# Side-chain changes in a minibinder against D,D-heptose 1,7-bisphosphate phosphatase

The target was D,D-heptose 1,7-bisphosphate phosphatase from the FCB group.

Target sequence: MNTTNLFLFEVNASWTLFLDRDGVINQRIVDGYVRNKEEFIFIDHVKEAIEICKKRFGKIIVVTNQQGIGKGLMNEEDLQQVHDFMCNGLDNAIDKVYYSPFMASENHPSRKPNGGMALRAKCDFPDIDFKKSIMVGDSYTDILFGQKLGMKTVYISETPHENIVADMYCASLYAFALTLK

Starting binder: KKELVVEIAWELFVPMNNEGAELYMQKVGDEWVPTEKGLAFMEKKSGYDPEVIAALKKLLAEVMESIEANNQ

Co-folded model of the target and the binder:
């Protein structure tokens, strides 16, 4: 099929997994935002997916755009409660969660596809090596984010990717995790 | 200082993407280092703080190495 998947054999404790949140870990809200833990719904089998990934990767980092804060639809305390709920539900396998509160119109350095959150993670965890990192996301901005920093990229979509070029394509995080077994 | 380093690094990525990375970072031997223009940007934005400049050089060199490795 393709030789781009050969990098999966190299994944070990020196590799870092970067994950989008919405559409990868939790269900997206159509025309809205997850504003509280009651609105946060795990996608099927995500916990099992994270357990599998934890056995291979040395670090699992979440990077998420959260412009609902910049729009005034929620505050940072609300988001912290959502992320505490998420992390507890995943048995605290996530090493750190980074978010960007800024609106897309600001093109802030922290907001994907800009790489600020990954650069912050590198500063916090100096052993992160982007060429030994995989970005998993369900949008074009996630793929560009990973590519700008030299990561391997996995596009999550149940439908064909007509305009998105990534290293790998999976229907879900769980489908990706199964390729690591 | 971590926040300042990240902010300056990203601000430098904008012109690197728009004008060409080679205007701001260059490879000398096996090492990625800033060009004169890249260094001037780092110096001005950092307020000429040597610790911030050193951190920027290290961070950008590592990013360029990752990009190079994936692009072949």
């Amino acid at each position: 099929m393709n030789t781009t998947n050969l990098f999966l054999f190299e994944v070990n404790a020196s590799w870092t997994l970067f994950l989008d949140r919405d559409g990868v870990i939790n269900q997206r809200i159509v025309d809205g935002y997850v504003r509280n833990k009651e609105e946060f719904i795990f996608i099927d089998h995500v916990k099992e997916a994270i357990e599998i990934c934890k056995k291979r990767f040395g670090k699992i980092i979440v990077v998420t755009n959260q412009q609902g804060i910049g729009k005034g639809l929620m505050n940072e305390e609300d988001l912290q409660q959502v992320h505490d709920f998420m992390c507890n539900g995943l048995d605290n396998a996530i090493d750190k969660v980074y978010y960007s509160p800024f609106m897309a119109s600001e093109n802030h350095p922290s907001r994907k596809p800009n790489g600020g959150m990954a650069l912050r993670a590198k500063c916090d965890f100096p052993d992160i090596d982007f060429k030994k990192s995989i970005m998993v996301g369900d949008s074009y901005t996630d793929i560009l984010f990973g590519q700008k920093l030299g990561m391997k990229t996995v596009y999550i979509s149940e439908t064909p990717h007509e305009n998105i070029v990534a290293d790998m394509y999976c229907a879900s995080l769980y489908a990706f995790a199964l390729t690591l077994k | 200082k971590k926040e300042l380093v990240v902010e300056i690094a990203w601000e430098l990525f904008v012109p690197m993407n728009n004008e060409g990375a080679e205007l701001y970072m260059q490879k000398v031997g096996d090492e990625w280092v800033p060009t004169e223009k890249g260094l001037a940007f780092m110096e001005k934005k950092s307020g000429y703080d040597p610790e911030v400049i050193a951190a920027l050089k290290k961070l950008l060199a590592e990013v360029m190495e990752s990009i190079e490795a994936n692009n072949q």

All structures and binding effects described here were predicted by computer, and none was measured.

## 1. L59->T/N70->D

L59->T/N70->D gave a large predicted loss against the starting binder. In helix 3, L59 had rested against target L119, and N70 had hydrogen-bonded to the backbone of target G150. The variant could not be placed reliably. Threonine offers less hydrophobic surface, and aspartate lacks asparagine's side-chain hydrogen-bond donor, so either change could have been responsible.

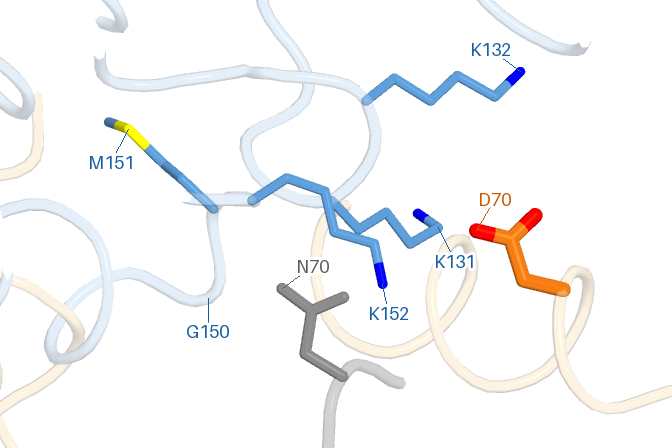
N70->D overlaid on the earlier pose, with the old side chain gray, the new one orange, and target residues including K131, G150 and K152 blue. Here and below, any dashes link polar atoms that lie close in one sampled model; a bond that most other predictions lack is treated as absent in the text.

## 2. K2->F

K2->F was predicted to impair binding. This helix 1 lysine had lain against target C123 and formed a salt bridge with target D124. No dependable pose emerged, but phenylalanine cannot pair with a carboxylate, which plausibly explained the loss.

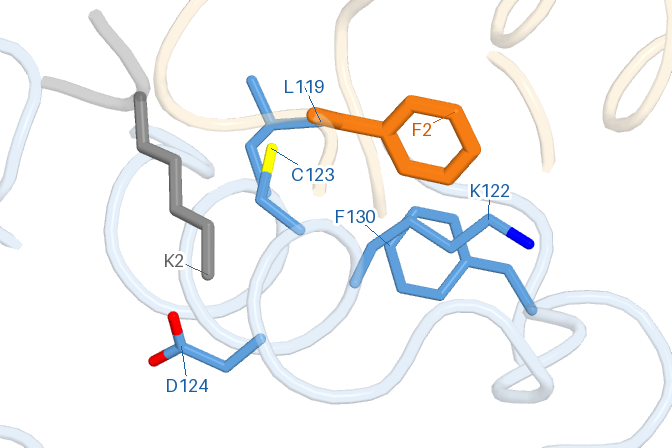
K2->F overlaid on the earlier pose, near target K122, C123 and D124.

## 3. I67->E

A predicted loss followed I67->E. The helix 3 isoleucine had only grazed target K148, L149 and G150, and the variant's placement was uncertain. A nearby lysine was apparently not enough to make an acidic side chain useful here.

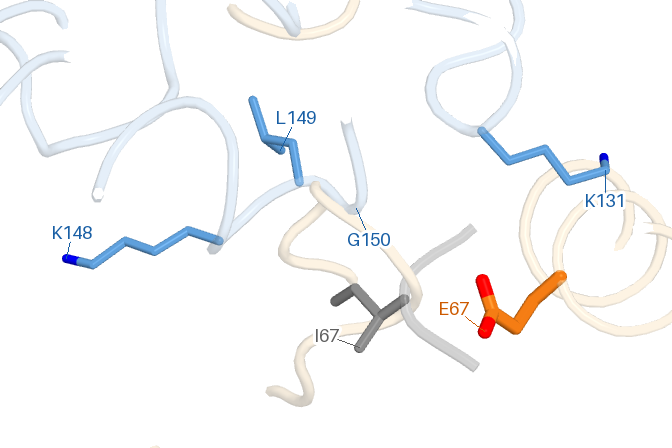
I67->E overlaid on the earlier pose, beside target K148, L149 and G150.

## 4. P15->A/K37->R

P15->A/K37->R was predicted to improve binding and became the working design. Neither position contacted the target consistently, before or after, although binder S66 gained a hydrogen bond to the backbone of target L149. Replacing proline with alanine may have steadied helix 1, but that effect could not be separated from the arginine's in helix 2.

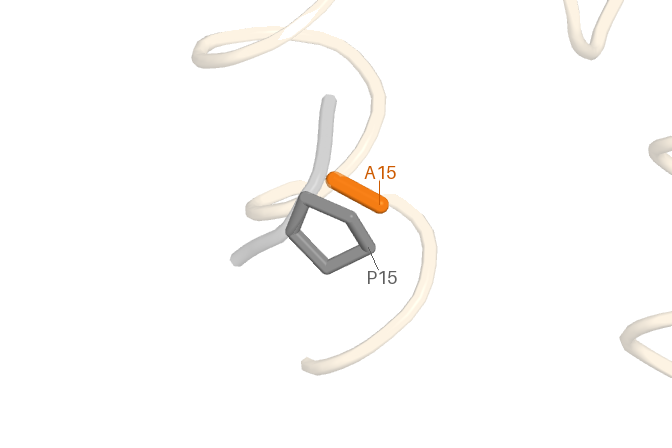
P15->A, with no target residue close enough to draw.

## 5. V6->I

V6->I produced a large predicted gain and was carried forward. In helix 1, valine had touched target G116, L119 and R120, whereas isoleucine lay against R120 and C123. Binder K2 added packing against target D124. Binder W10 gave up target N114 and G115, including a hydrogen bond to N114, and picked up H108 and S110. The slightly larger hydrophobic side chain may have seated the helix better along the target.

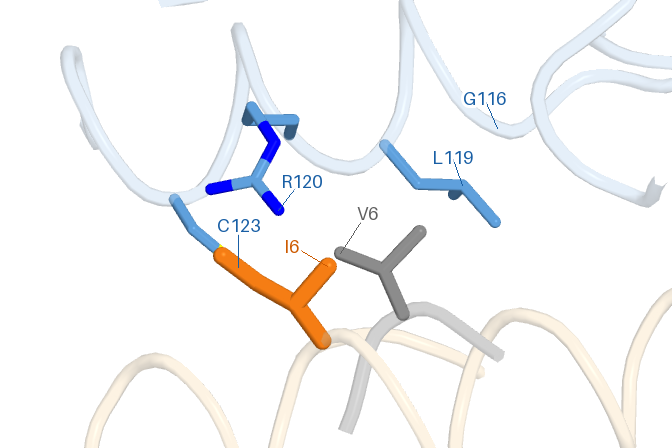
V6->I among target G116, L119, R120 and C123.

## 6. S66->F

S66->F was predicted to impair binding severely. The helix 3 serine had fitted against target F130 and K131 and hydrogen-bonded to the K131 backbone. Phenylalanine removed the hydroxyl and probably crowded this close approach, though there was no trustworthy pose to confirm that.

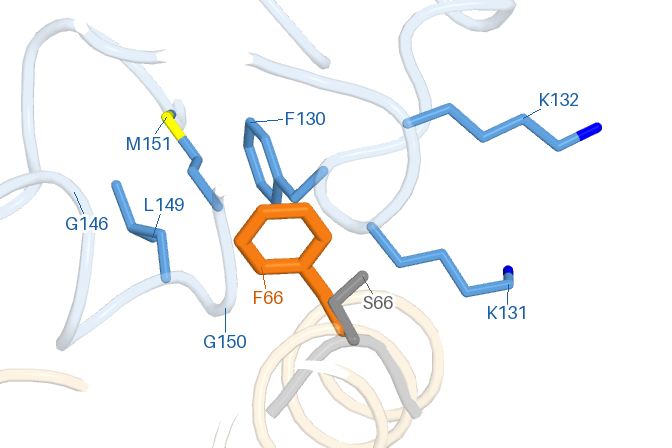
S66->F overlaid on the earlier pose, near target F130, K131, L149 and G150.

## 7. F13->L/V14->F

With F13->L/V14->F, both in helix 1, came a predicted loss. Binder F13 had spanned target G115, L119, K148 and L149, while leucine reached only L119. At position 14, phenylalanine traded valine's contact with target P109 for N107 and N114. Binder K2 also stopped packing against target D124. Reduced coverage at 13 and added bulk at 14 were both possible causes.

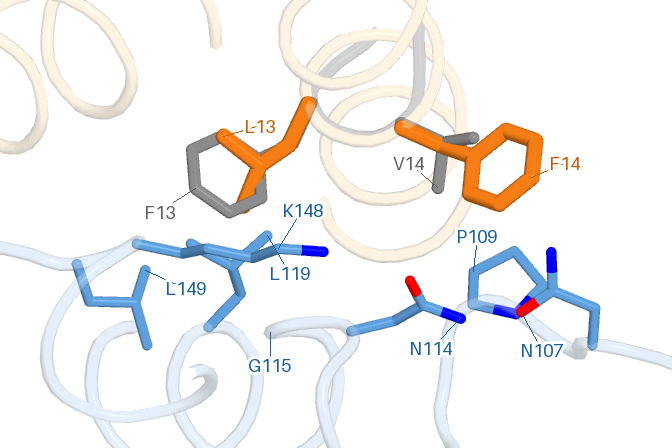
F13->L/V14->F with target residues including N107, P109, N114, L119 and L149.

## 8. E65->D

E65->D caused a large predicted loss. The helix 3 glutamate had made no lasting target contact, and aspartate merely brushed target K131. Farther away, binder K2 lost its packing against target D124, and binder W10 lost its contact with target S110 and its hydrogen bond to the target G116 backbone. The local contacts did not explain so large an effect, although aspartate's lower helix propensity may have contributed.

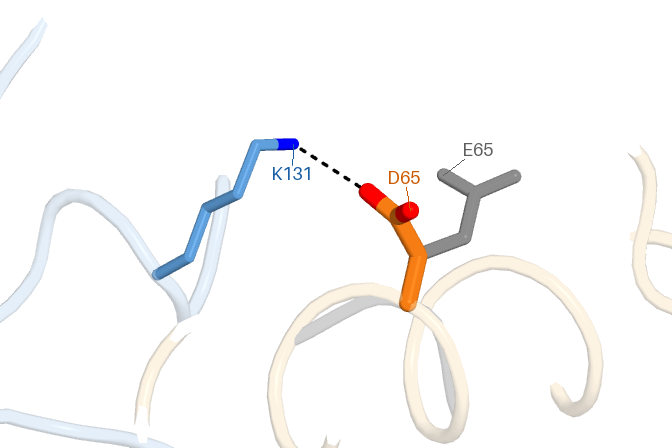
E65->D beside target K131.

## 9. I67->V/A69->E

I67->V/A69->E was predicted to impair binding greatly. In the working design, I67 had leaned on target K148, but valine met target L149 instead. Glutamate at 69 touched target K131 as alanine had, without forming a salt bridge. Binder W10 shifted from target H108 and S110 back to N114 and G115, and binder K2 lost its packing against target D124. These distant shifts suggested that the helix 3 pair had altered how the whole binder sat.

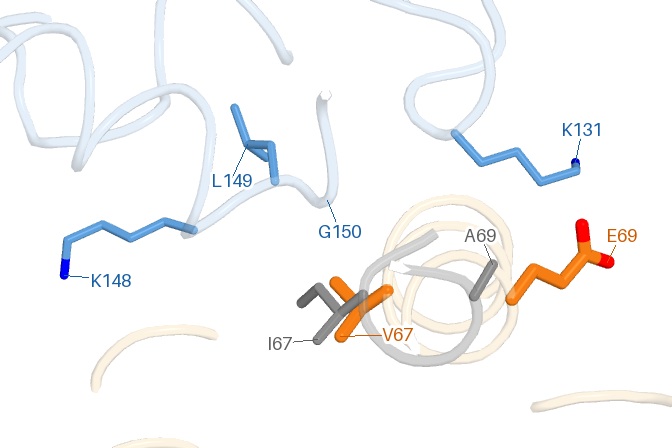
I67->V/A69->E with target K131, K148, L149 and G150.

## 10. A9->T/I67->R

The outcome of A9->T/I67->R was a large predicted loss. Binder A9, in helix 1, had skimmed target L119, while I67 had contacted target K148. No convincing bound arrangement was found. Arginine may have been repelled by that lysine, or the branched threonine may have suited the helix poorly.

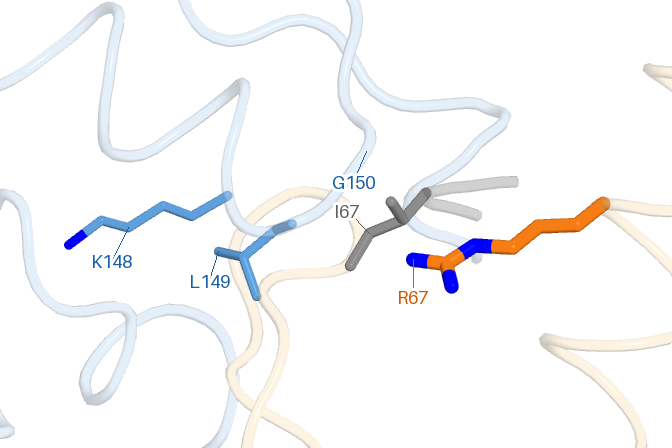
I67->R overlaid on the earlier pose, beside target K148, L149 and G150.

## 11. E3->W

E3->W led to a large predicted loss. The helix 1 glutamate had formed a salt bridge with target R120, and the variant had no reliable pose. Tryptophan can stack against arginine, but here it seemed unable to substitute for the charge pair.

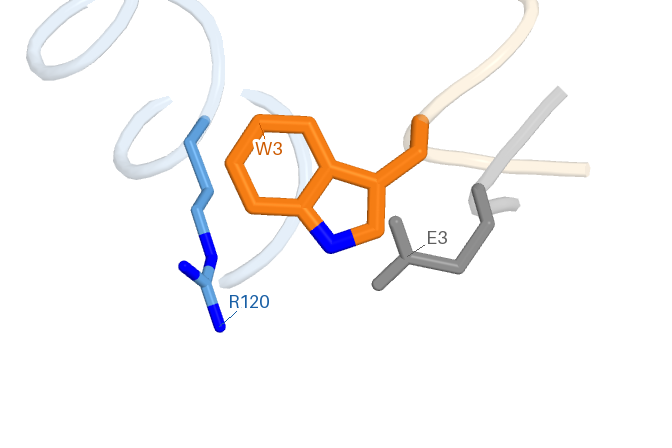
E3->W beside target R120.

## 12. E3->Q/S66->E

E3->Q/S66->E was predicted to impair binding sharply, and the binder's placement became uncertain. Glutamine kept roughly the shape of E3 but lacked the charge that had paired with target R120. Glutamate at 66 put a longer, charged group where serine had hydrogen-bonded to the target K131 backbone. Either might have been enough.

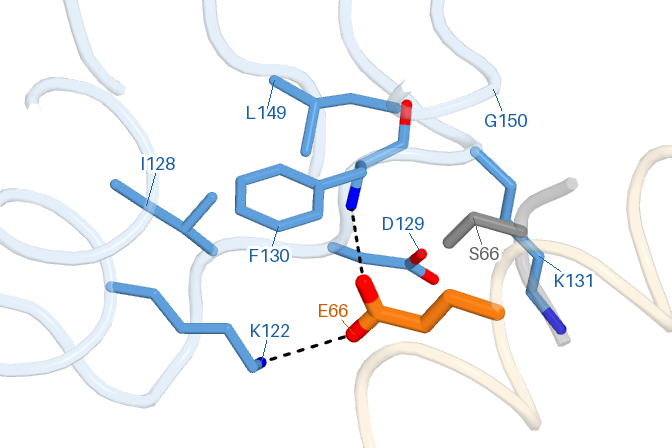
S66->E near target K122, D129, F130 and K131.

## 13. I67->H

A large predicted loss came with I67->H. Isoleucine had packed against target K148, whereas histidine's contacts could not be assigned with confidence. A flat, polar ring was probably a poor replacement for an aliphatic side chain at this spot.

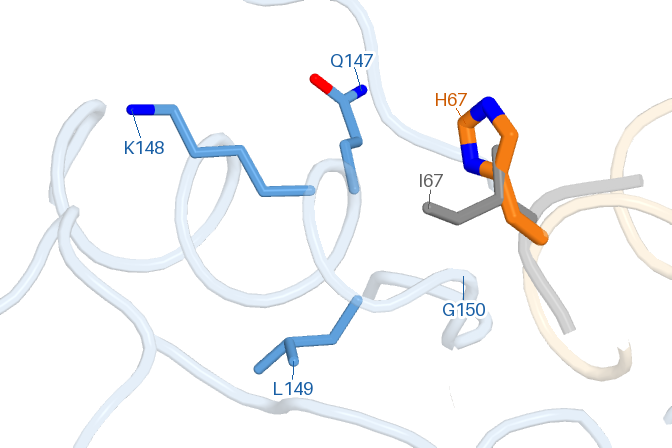
I67->H with target Q147, K148, L149 and G150.

## 14. W10->S

W10->S brought a large predicted gain and joined the working design. The helix 1 tryptophan had covered target H108, P109, S110, G116 and L119 and hydrogen-bonded to the G116 backbone. Serine only grazed P109, G116 and L119. Meanwhile, binder V14 gained packing against target N114, as did binder E62 against target K122, though binder K2 lost its packing against target D124.

Despite its broad contacts, the bulky ring may have kept the rest of the binder from settling. A well-connected residue is not necessarily a helpful one.

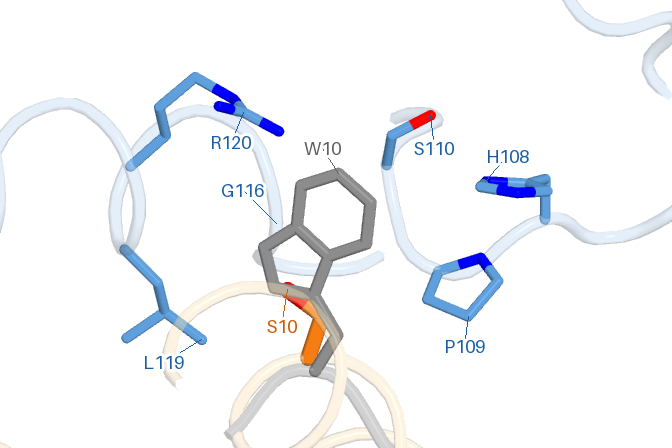
W10->S with target H108, P109, S110, G116 and L119.

## 15. F13->E/E62->H

F13->E/E62->H left predicted binding essentially unchanged and was not adopted. Glutamate at 13 exchanged phenylalanine's broad packing for a hydrogen bond to the target G115 backbone. In helix 3, histidine at 62 lost the salt bridge to target K122 but lay against K122, D129 and F130 and hydrogen-bonded to the F130 backbone. Binder V63 also reached target L149. The new interactions may have roughly offset those given up.

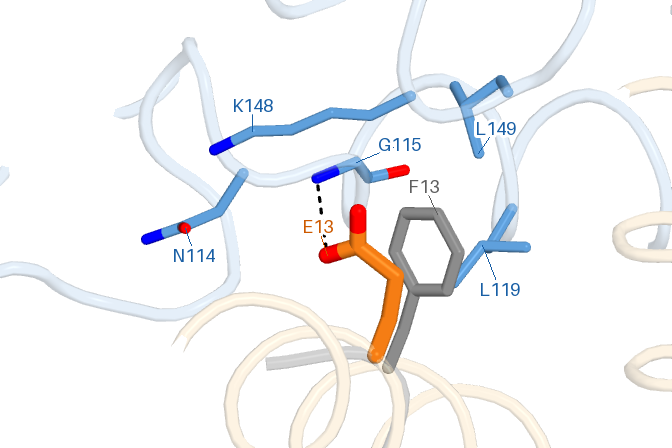
F13->E among target N114, G115, L119, K148 and L149.

## 16. K2->R/V63->A

K2->R/V63->A resulted in a large predicted loss. Arginine kept the salt bridge to target D124, but lost the contact with target C123 and brought its positive charge close to target R120. In helix 3, alanine scarcely reached target F130, against which valine had packed. Binder S10 gained packing against target P109, and binder S66 gained hydrogen bonds to the backbones of target L149 and G150. Charge repulsion, lost hydrophobic contact or both presumably outweighed those additions.

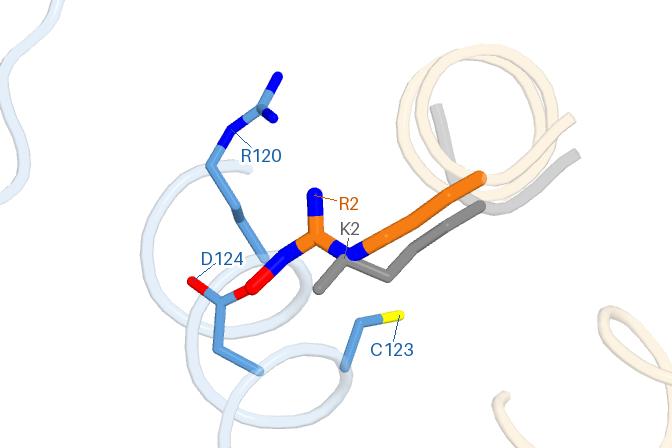
K2->R with target R120, C123 and D124.

## 17. S10->L

S10->L was predicted to impair binding heavily. Leucine pressed against target P109, G116 and L119, which serine had only brushed. Binder K2 gained a hydrogen bond to the target C123 backbone, but binder V14 lost target N114. As with tryptophan, a larger hydrophobic residue at 10 appeared to add local contact at the expense of the overall fit.

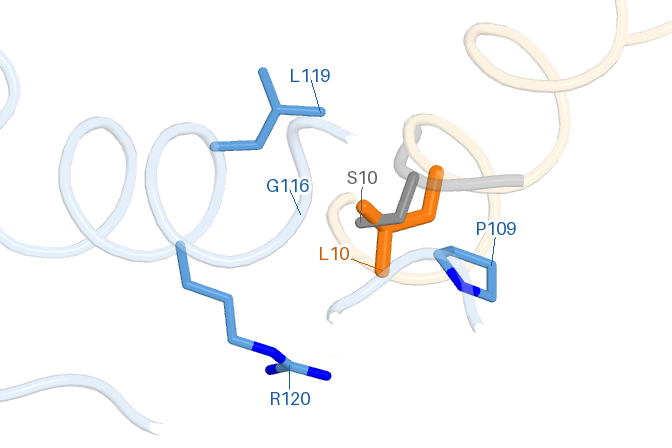
S10->L among target P109, G116, L119 and R120.

## The final design and what the predictions favored

The best design was variant 14, which carried V6->I/W10->S/P15->A/K37->R. It showed a large predicted gain over the start, and its interface was modelled with confidence.

Final binder: KKELVIEIASELFVAMNNEGAELYMQKVGDEWVPTERGLAFMEKKSGYDPEVIAALKKLLAEVMESIEANNQ

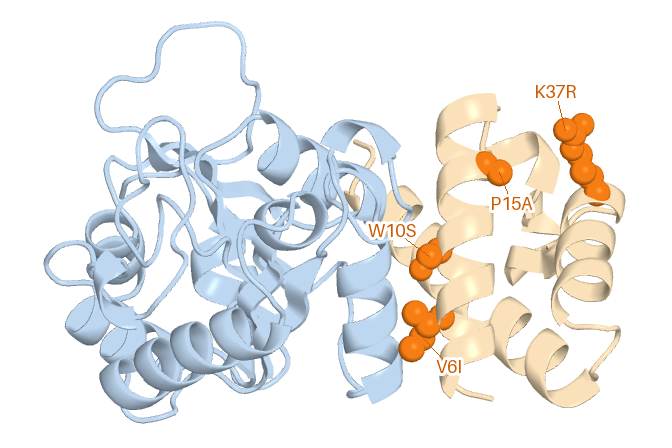
The final complex, with the target pale blue, the binder pale orange, and the side chains that differ from the start as orange spheres.

Helices 1 and 3 carried the interface. On helix 1, the predictions favored complementary charges, with K2 facing target D124 and E3 facing target R120. They preferred isoleucine to valine at 6, against target R120 and C123, and a small, polar serine at 10. F13 covered the target patch around L119 and L149, V14 met target P109 and N114, and N17 touched target K148. Away from the interface, A15 and R37 were supported only as a pair.

On helix 3, the favored design kept aliphatic side chains: L59 against target L119 and K122, V63 against target F130, and I67 against target K148. Small S66 hydrogen-bonded to the target K131 backbone, A69 rested on that same lysine, and N70 hydrogen-bonded to target K152. The evidence for 59, 63, 69 and 70 came only from paired changes. E62 formed a salt bridge with target K122, although histidine there was tolerated alongside glutamate at 13.

The predictions argued against aromatics in place of the charges at 2 and 3, bulk at 10 or 66, charged or polar residues at 67, and aspartate at 65. Overall, they favored matched charges and snug hydrophobic packing, with small side chains where the helices approached the target's backbone.